# An antibody Fv against a DUF1922 domain-containing protein

The surface covered by this binder spanned two loops, the neighbouring strands and a helix near the C-terminus of a DUF1922 domain-containing protein from Candidatus Bathyarchaeota archaeon. It mixed exposed hydrophobic side chains with lysines and arginines.

Target sequence: MVSNRRRGFIIVRCPYCSNLSIAKISYRSRSCSFCGRRFTISQATIVKYADDARMASEIVRSLKKRLRV

Starting Fv: VH: QVQLQQSGAELMKPGASVKISCKATGYTFTDYYMEWVKQRPGHGLEWIGEIDPDDGDTHYNEKFKGKATFTADKSSNTAYMQLSSLTSEDSAVYYCARHRPYLFPLTLYWGQGTSVTVSS VL: DIKMTQSPSSMYASLGERVTITCKASQDIYNNLNWFQQKPGKSPKTLIYRASNLKDGVPSRFSGSGSGQDYSLTISSLEYEDMGIYYCLQLLKYPRTFGSGTKLEIK

Modelled complex:
Amino acid sequence: MVSNRRRGFIIVRCPYCSNLSIAKISYRSRSCSFCGRRFTISQATIVKYADDARMASEIVRSLKKRLRV
Amino acid sequence: QVQLQQSGAELMKPGASVKISCKATGYTFTDYYMEWVKQRPGHGLEWIGEIDPDDGDTHYNEKFKGKATFTADKSSNTAYMQLSSLTSEDSAVYYCARHRPYLFPLTLYWGQGTSVTVSS
Amino acid sequence: DIKMTQSPSSMYASLGERVTITCKASQDIYNNLNWFQQKPGKSPKTLIYRASNLKDGVPSRFSGSGSGQDYSLTISSLEYEDMGIYYCLQLLKYPRTFGSGTKLEIK
Repeated sequence: MVSNRRRGFIIVRCPYCSNLSIAKISYRSRSCSFCGRRFTISQATIVKYADDARMASEIVRSLKKRLRV
Repeated sequence: QVQLQQSGAELMKPGASVKISCKATGYTFTDYYMEWVKQRPGHGLEWIGEIDPDDGDTHYNEKFKGKATFTADKSSNTAYMQLSSLTSEDSAVYYCARHRPYLFPLTLYWGQGTSVTVSS
Repeated sequence: DIKMTQSPSSMYASLGERVTITCKASQDIYNNLNWFQQKPGKSPKTLIYRASNLKDGVPSRFSGSGSGQDYSLTISSLEYEDMGIYYCLQLLKYPRTFGSGTKLEIK
């Protein structure tokens, strides 16, 4: 995990259900937005980085729209 | 139907570079990641890395950083992998594979492979 | 990196036999494991995704099981067309890592 960007955000893939969640890069853990299971960031895949929360939300929306194909 | 058509076999000299193409049809190219995989006889399958064709973002296996470089051309729906400074260890079959690393389903769809032979 | 230890490396089996191939991950991978079959001269094809889900069009004699670090692929009754090399792949973390493969030969 890269931790040198304190105000940055990451889009992570839940290890249990593969759904996307947004976390601050400084977080060590979070609950999955879909299945509710708690995981540490080090146990998950960082799919994308974002500079701020607005960008992170836009990235998640874009990634989820691809599912319609 | 989904198809990944890779470029043909390459016979290369040590020290050269080669660029392998992977043309996608039958789906929206920018909606999926493209994976690259190496297969040497006796060494099985190795993941080289991936590219998101939508924004060009990449993940490389550290083992292949400096060896492999990925690009994607949205206008031709084609992903590329360049291998530099070729040695005999680079002689292998190389596959592209379409993948989505998040949300279900998590299956891969494989191209036919490209053989690269580096003469000693 | 997550190491995948696959066994056996090769085996002979007879038509109609039950065949089991195993993969052990160096850490919990939360069922983020696919199984692939590669027939001679062909590219790999997906058999099982998420440890136990049979991909559409794959014969029902194939099944996957396991959890945590330990996973298995089973062929309930071996058929001649099942000859080839089988690989597991963990999809939890980068870099993605494959098992070393199991060559299945029919005697």

Everything said here about binding, structures and outcomes alike, came from computational prediction rather than measurement. Numbering is sequential along each chain and follows no antibody scheme. Binder residues are labelled heavy or light. Each step applied one or more swaps to the working design, the best so far, and was compared with it.

At the start, the aspartates of CDR-H2 formed salt bridges with target K48 and R66. CDR-H3 lay between the target's helix and the strand around its S18, while the light chain covered the loops carrying target P15 and T45.

## The acidic heavy loop and the light-chain edge

In step 1, heavy D52→Y + heavy H59→M + heavy P101→D underperformed the starting design in silico by a wide margin. Heavy D52 had paired with both target K48 and R66, heavy H59 had grazed target I46 and V47, and the backbone of heavy P101 had hydrogen-bonded to target R13. The variant could not be placed reliably. Removing an acid from between two basic residues was a plausible cost, but the swaps were not separated.

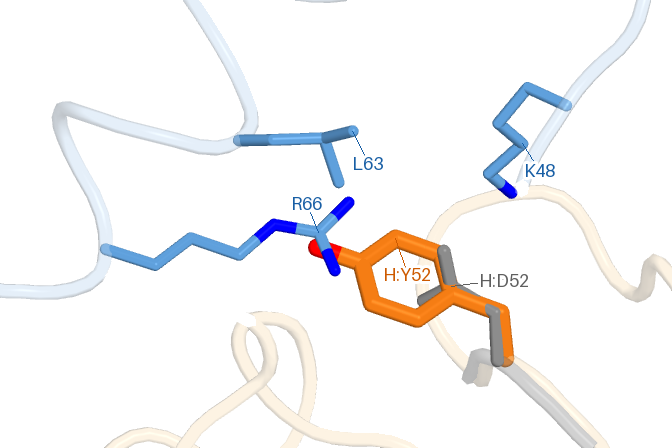
Heavy D52→Y, overlaid on the earlier pose near target K48, L63 and R66, with the old side chain gray, the new one orange and target residues blue. The close-ups each come from a single predicted structure, whose polar contacts are dashed; the description keeps to bonds found in a majority of the models.

Light Y30→R, alone in step 2, also underperformed badly. This CDR-L1 tyrosine had rested against target P15 and Y16, and with arginine no dependable binding mode emerged. An aromatic ring suits the flat faces of proline and tyrosine, and in this background a flexible, charged side chain apparently could not replace it.

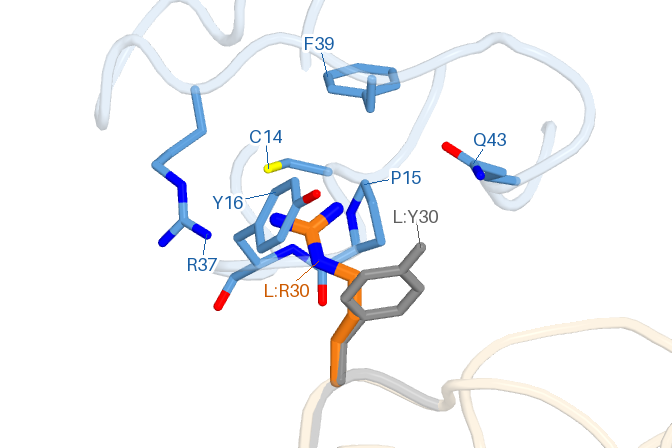
Light Y30→R, superimposed on the earlier pose beside target P15, Y16 and Q43.

Step 3 introduced light K93→H, which underperformed in silico. The CDR-L3 histidine kept the lysine's hydrogen bond to the backbone of target S42, but leaned on that serine instead of target Q43, and the binder shifted. The heavy chain gained contacts with target V47 and Y49. Meanwhile heavy L103 lost its hold on target S18 and N19, and light Y30 came off target P15, losses that seemingly outweighed the gains.

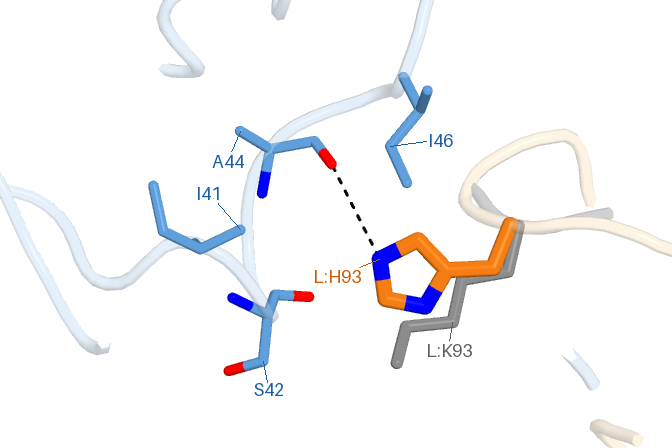
Light K93→H near target S42 and A44, with the old binder overlaid on the new pose.

The pair light Y30→R + light Y94→H underperformed greatly in step 4. It replaced the tyrosine on target P15 and Y16 together with the one on target T45, and the resulting placement was uncertain. Since the arginine alone had already done as poorly in broad terms, little could be learned about the histidine.

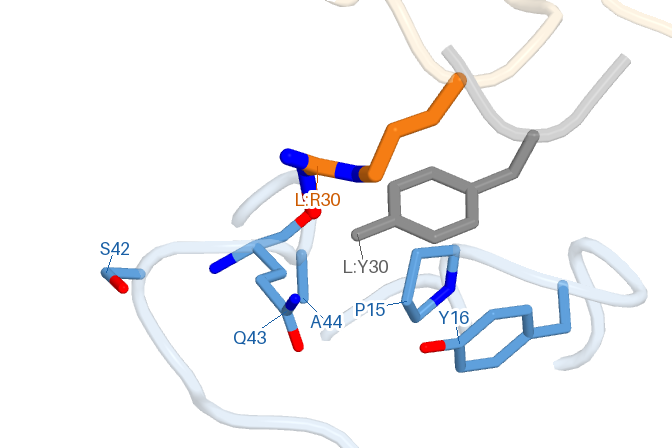
Light Y30→R with target P15, Y16, S42 and Q43.

## CDR-H3 and the adjoining light loops

With heavy Y102→E + light L91→I, step 5 heavily underperformed the working design. Heavy Y102 had lain against target L20 and L63 and hydrogen-bonded to the latter's backbone, whereas light L91 had only brushed target R13. No trustworthy complex was predicted. A carboxylate among leucines was the likelier problem, though neither swap was tried alone.

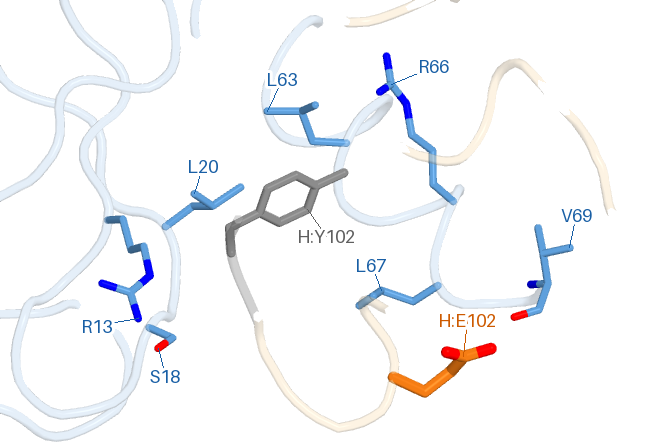
Heavy Y102→E, placed on the earlier pose among target R13, L20, L63 and L67.

Step 6 combined heavy P101→G + light Y30→R + light L92→G and underperformed severely in silico. Besides the proline near target R13 and the ring on target P15 and Y16, it removed a leucine that had covered target P15 while bonding through its backbone to target T45. The new contacts could not be determined. The glycines may have loosened their loops, and the target's proline lost both original packing partners.

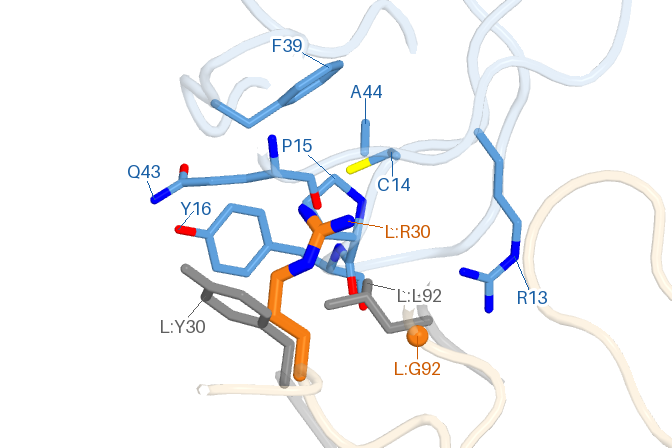
Light Y30→R + light L92→G, overlaid on the earlier pose around target P15, Y16 and Q43.

Step 7 combined heavy H99→K + heavy L103→G + light Y30→R and outperformed the start in silico by a wide margin, becoming the working design. Heavy position 99 made no lasting target contact before or after. Heavy G103 gave up the leucine's packing against target N19, K64 and L67, but kept the main-chain pairing with target S18 and added a further hydrogen bond to it. Light R30 lay on target P15 and Y16 and hydrogen-bonded to the tyrosine.

Nearby, heavy P101 and Y102 settled against target L63 and K64 respectively, giving up hydrogen bonds to target R13 and L63. The backbone of heavy T30 bonded to target R66, and light R50 no longer sat near the like-charged target R13. Glycine may have let CDR-H3 fit more closely, but no single swap could be credited. The value of light R30 evidently depended on its company.

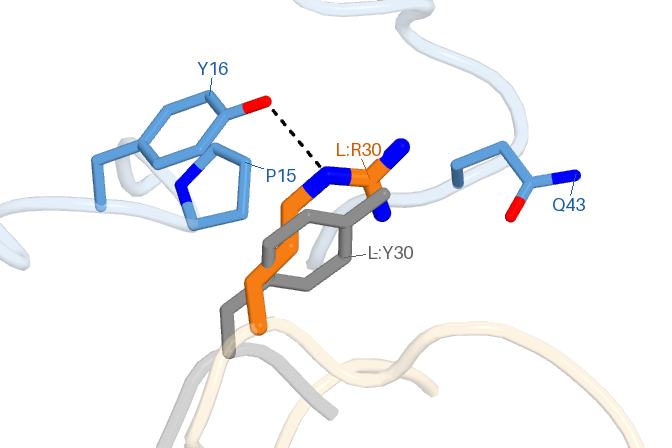
Light Y30→R beside target P15, Y16 and Q43.

Heavy G103→S, in step 8, strongly underperformed this new working design. Serine made only glancing contact with target S18, without the glycine's hydrogen bonds. Contacts also disappeared between heavy Y102 and target K64, heavy L106 and target R13, and light Q27 and target Q43. The loop's new fit probably relied on glycine's small size or backbone freedom, although leucine had supported the main-chain pairing in the starting design.

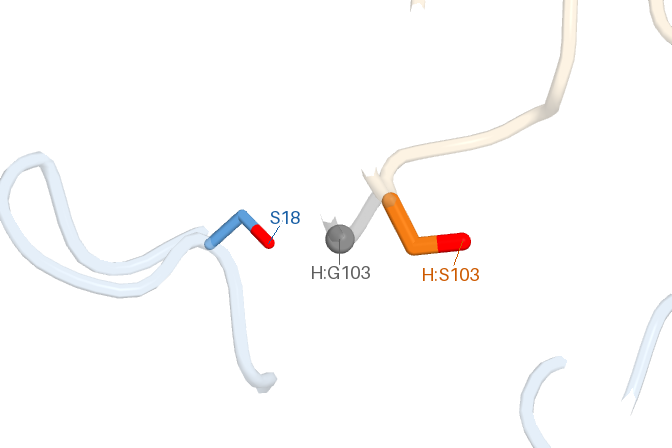
Heavy G103→S next to target S18.

In step 9, light L92→N underperformed by a large margin. The leucine had packed against target P15 and Q43, with its backbone hydrogen-bonded to target T45, and the asparagine variant found no convincing position. The two side chains are similar in size, which suggested that hydrophobic character mattered here.

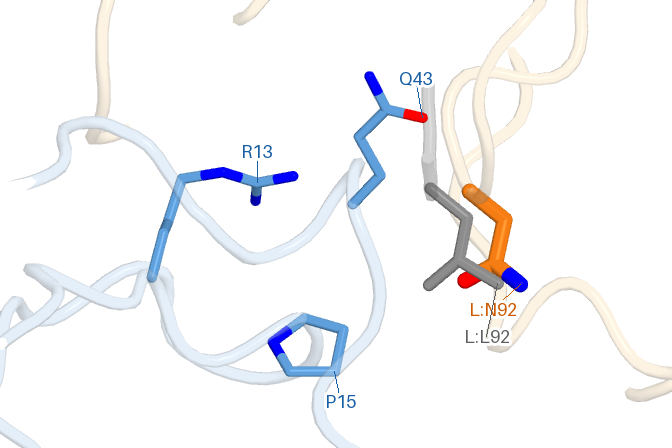
Light L92→N with target R13, P15 and Q43.

## Around the target's helix and basic patch

Heavy D54→E performed about level with the working design in step 10 and was not kept. The glutamate still lay against target R66 but lacked the aspartate's salt bridge. That particular bridge appeared dispensable, perhaps because heavy D52 could also pair with the arginine.

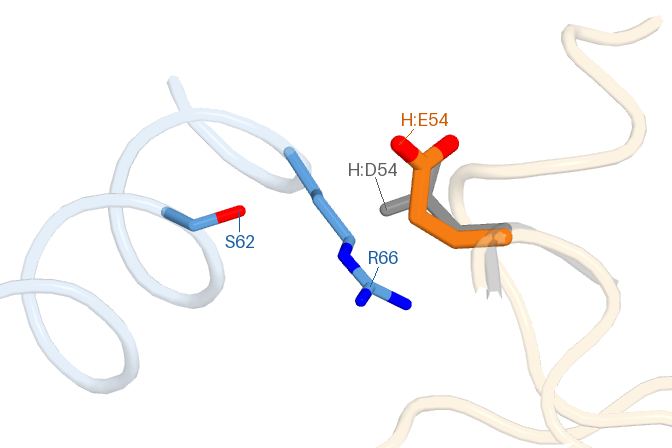
Heavy D54→E near target S62 and R66.

Step 11, heavy Y102→L + light R96→T, underperformed sharply in silico. Leucine retained contact with target L20, L63 and L67, but did not reach target R13 and K64 as the ring had. Threonine removed a positive charge near target R13, but also lost the arginine's hydrogen bond to target T45 and made no stable contact of its own.

CDR-H1 gained packing against target V47 and V69, while light Q27, N32 and L92 each lost a hydrogen bond to the target. Either shorter side chain could have left the interface underfilled.

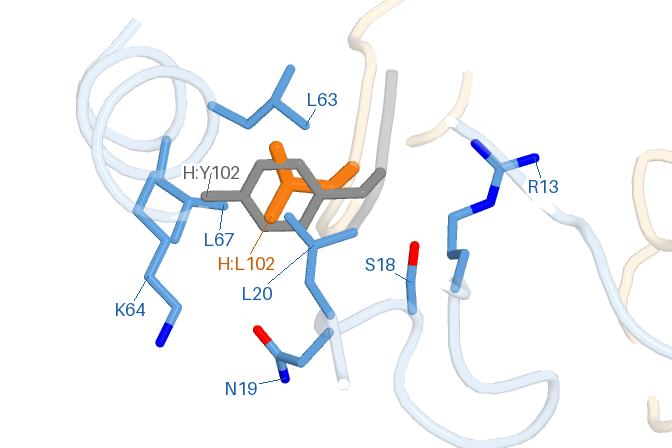
Heavy Y102→L among target R13, L20, L63, K64 and L67.

Together, heavy D31→F + heavy G103→W + light Y94→E greatly underperformed in step 12. The original residues had contacted target R66, S18 and T45 respectively, and no reliable arrangement was found for their replacements. Given the result with serine, tryptophan at heavy position 103 was a natural suspect, but the other swaps may have contributed.

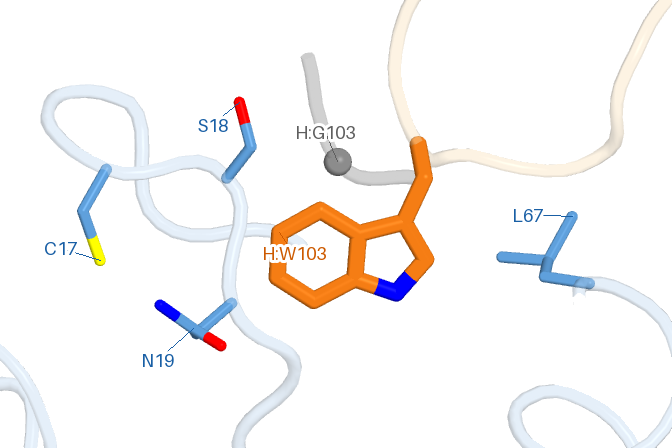
Heavy G103→W with target C17, S18, N19 and L67.

The single swap of step 13, heavy Y33→E, underperformed drastically. This CDR-H1 tyrosine had only skimmed target V47, K48 and R66, yet the variant could not be positioned with confidence. Such faint contacts did not explain so large an effect, and having basic residues nearby was not enough to make an acid suitable.

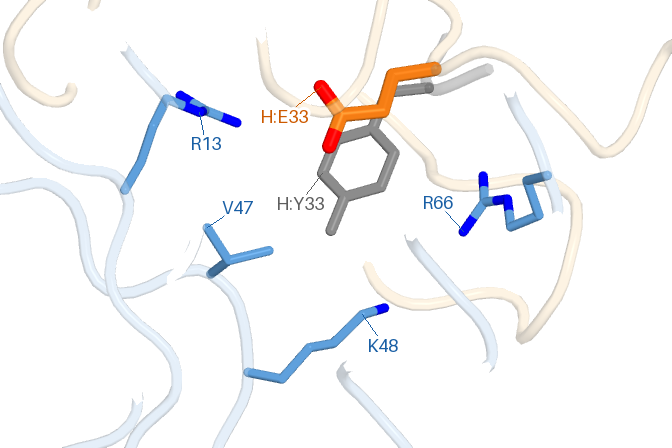
Heavy Y33→E near target V47, K48 and R66.

## The target's T45 loop and the following strand

In step 14, light R96→W outperformed the working design in silico and was carried forward. The CDR-L3 arginine had hydrogen-bonded to target T45, but stood close to the equally positive target R13. Tryptophan packed against the threonine instead. It probably helped by removing repulsion while preserving contact, which the small side chain tried in step 11 had not preserved.

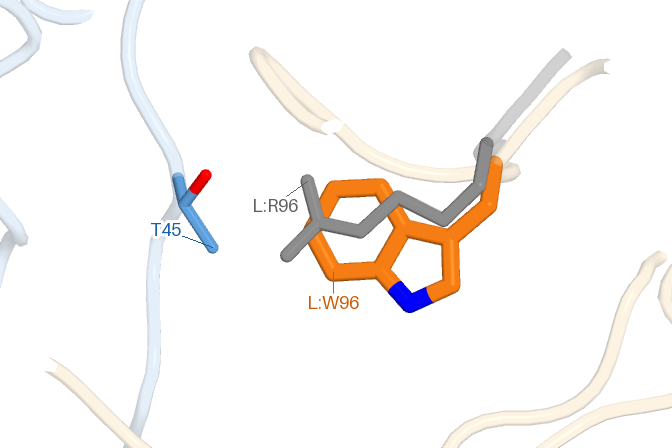
Light R96→W beside target T45.

Heavy Y33→F + light Y94→H outperformed that design in step 15, and both swaps were kept. Phenylalanine packed against target V47 and K48, which the tyrosine had hardly reached. Heavy D52 and D57 also closed onto target K48, and heavy H59 onto target V47. Light H94 merely grazed target T45 and I46, where the tyrosine had rested on the threonine. The contacts suggested that losing the hydroxyl at heavy position 33 allowed a closer fit, although the swaps were not isolated.

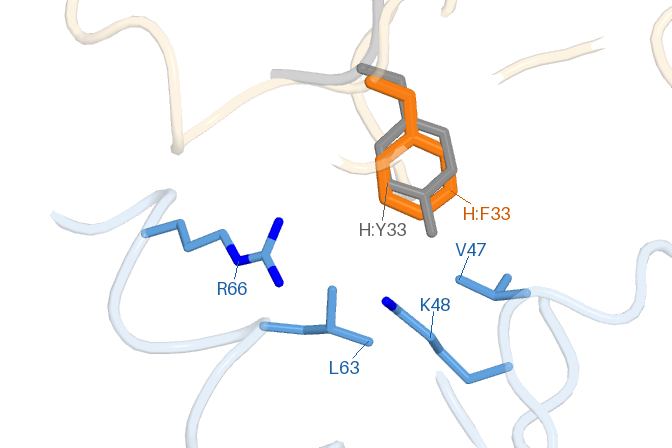
Heavy Y33→F with target V47, K48, L63 and R66.

Step 16 made light L92→Y, and the variant underperformed in silico. Tyrosine preserved the leucine's contacts with target P15, Q43 and T45 and added a hydrogen bond to the glutamine's backbone. However, light Q27 and K93 lost their hydrogen bonds to target Q43 and S42, and target L67 exchanged heavy Y102 for heavy D31 and Y32. The bulkier ring seemed to fit locally at its neighbours' expense.

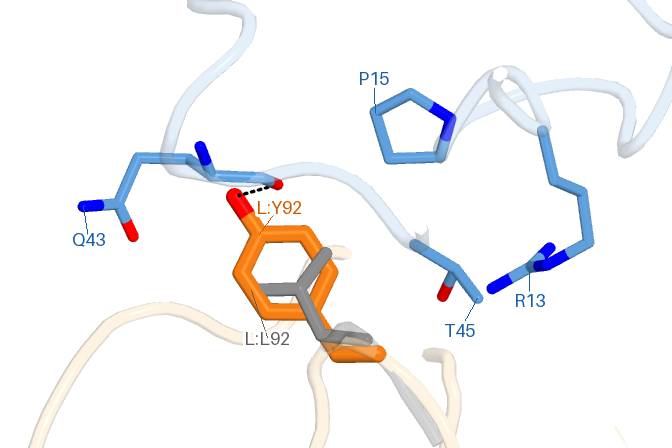
Light L92→Y among target R13, P15, Q43 and T45.

## The interface as a whole

The best design overall came from step 15 and far outperformed the start in silico. It carried heavy Y33→F + heavy H99→K + heavy L103→G + light Y30→R + light Y94→H + light R96→W.

Final Fv: VH: QVQLQQSGAELMKPGASVKISCKATGYTFTDYFMEWVKQRPGHGLEWIGEIDPDDGDTHYNEKFKGKATFTADKSSNTAYMQLSSLTSEDSAVYYCARKRPYGFPLTLYWGQGTSVTVSS VL: DIKMTQSPSSMYASLGERVTITCKASQDIRNNLNWFQQKPGKSPKTLIYRASNLKDGVPSRFSGSGSGQDYSLTISSLEYEDMGIYYCLQLLKHPWTFGSGTKLEIK

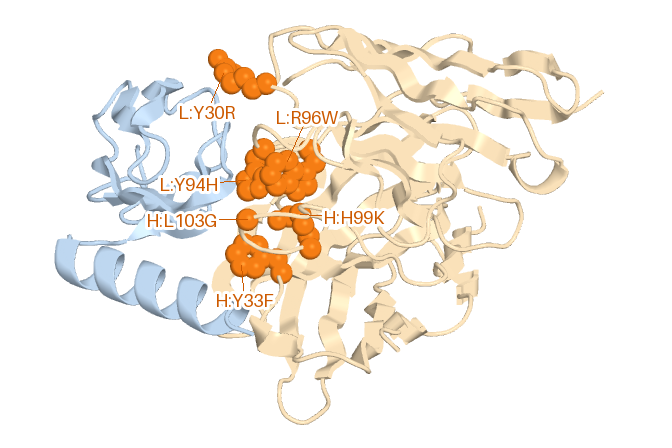
The whole final complex, with the target pale blue, the binder pale orange and side chains that differ from the start as orange spheres.

On the heavy chain, the predictions favored acids at positions 52, 55 and 57 around target K48 and R66, with either aspartate or glutamate at 54. They favored an aromatic ring at heavy 33 against target V47 and K48, tyrosine at heavy 102 across target L20 and the helix, and glycine at heavy 103 pairing with target S18.

On the light chain, they favored leucine at 92 over target P15 and Q43, and a large uncharged tryptophan at 96 on target T45. Arginine at light 30 suited target P15 and Y16 only once heavy K99 and G103 were present.

The predictions disfavored an acid at heavy 33, even a small side chain in place of heavy G103, a polar or bulkier replacement for light L92, histidine at light 93, and a positive charge at light 96 beside target R13. Designs that replaced heavy Y102 also fared poorly, though always with a second swap present.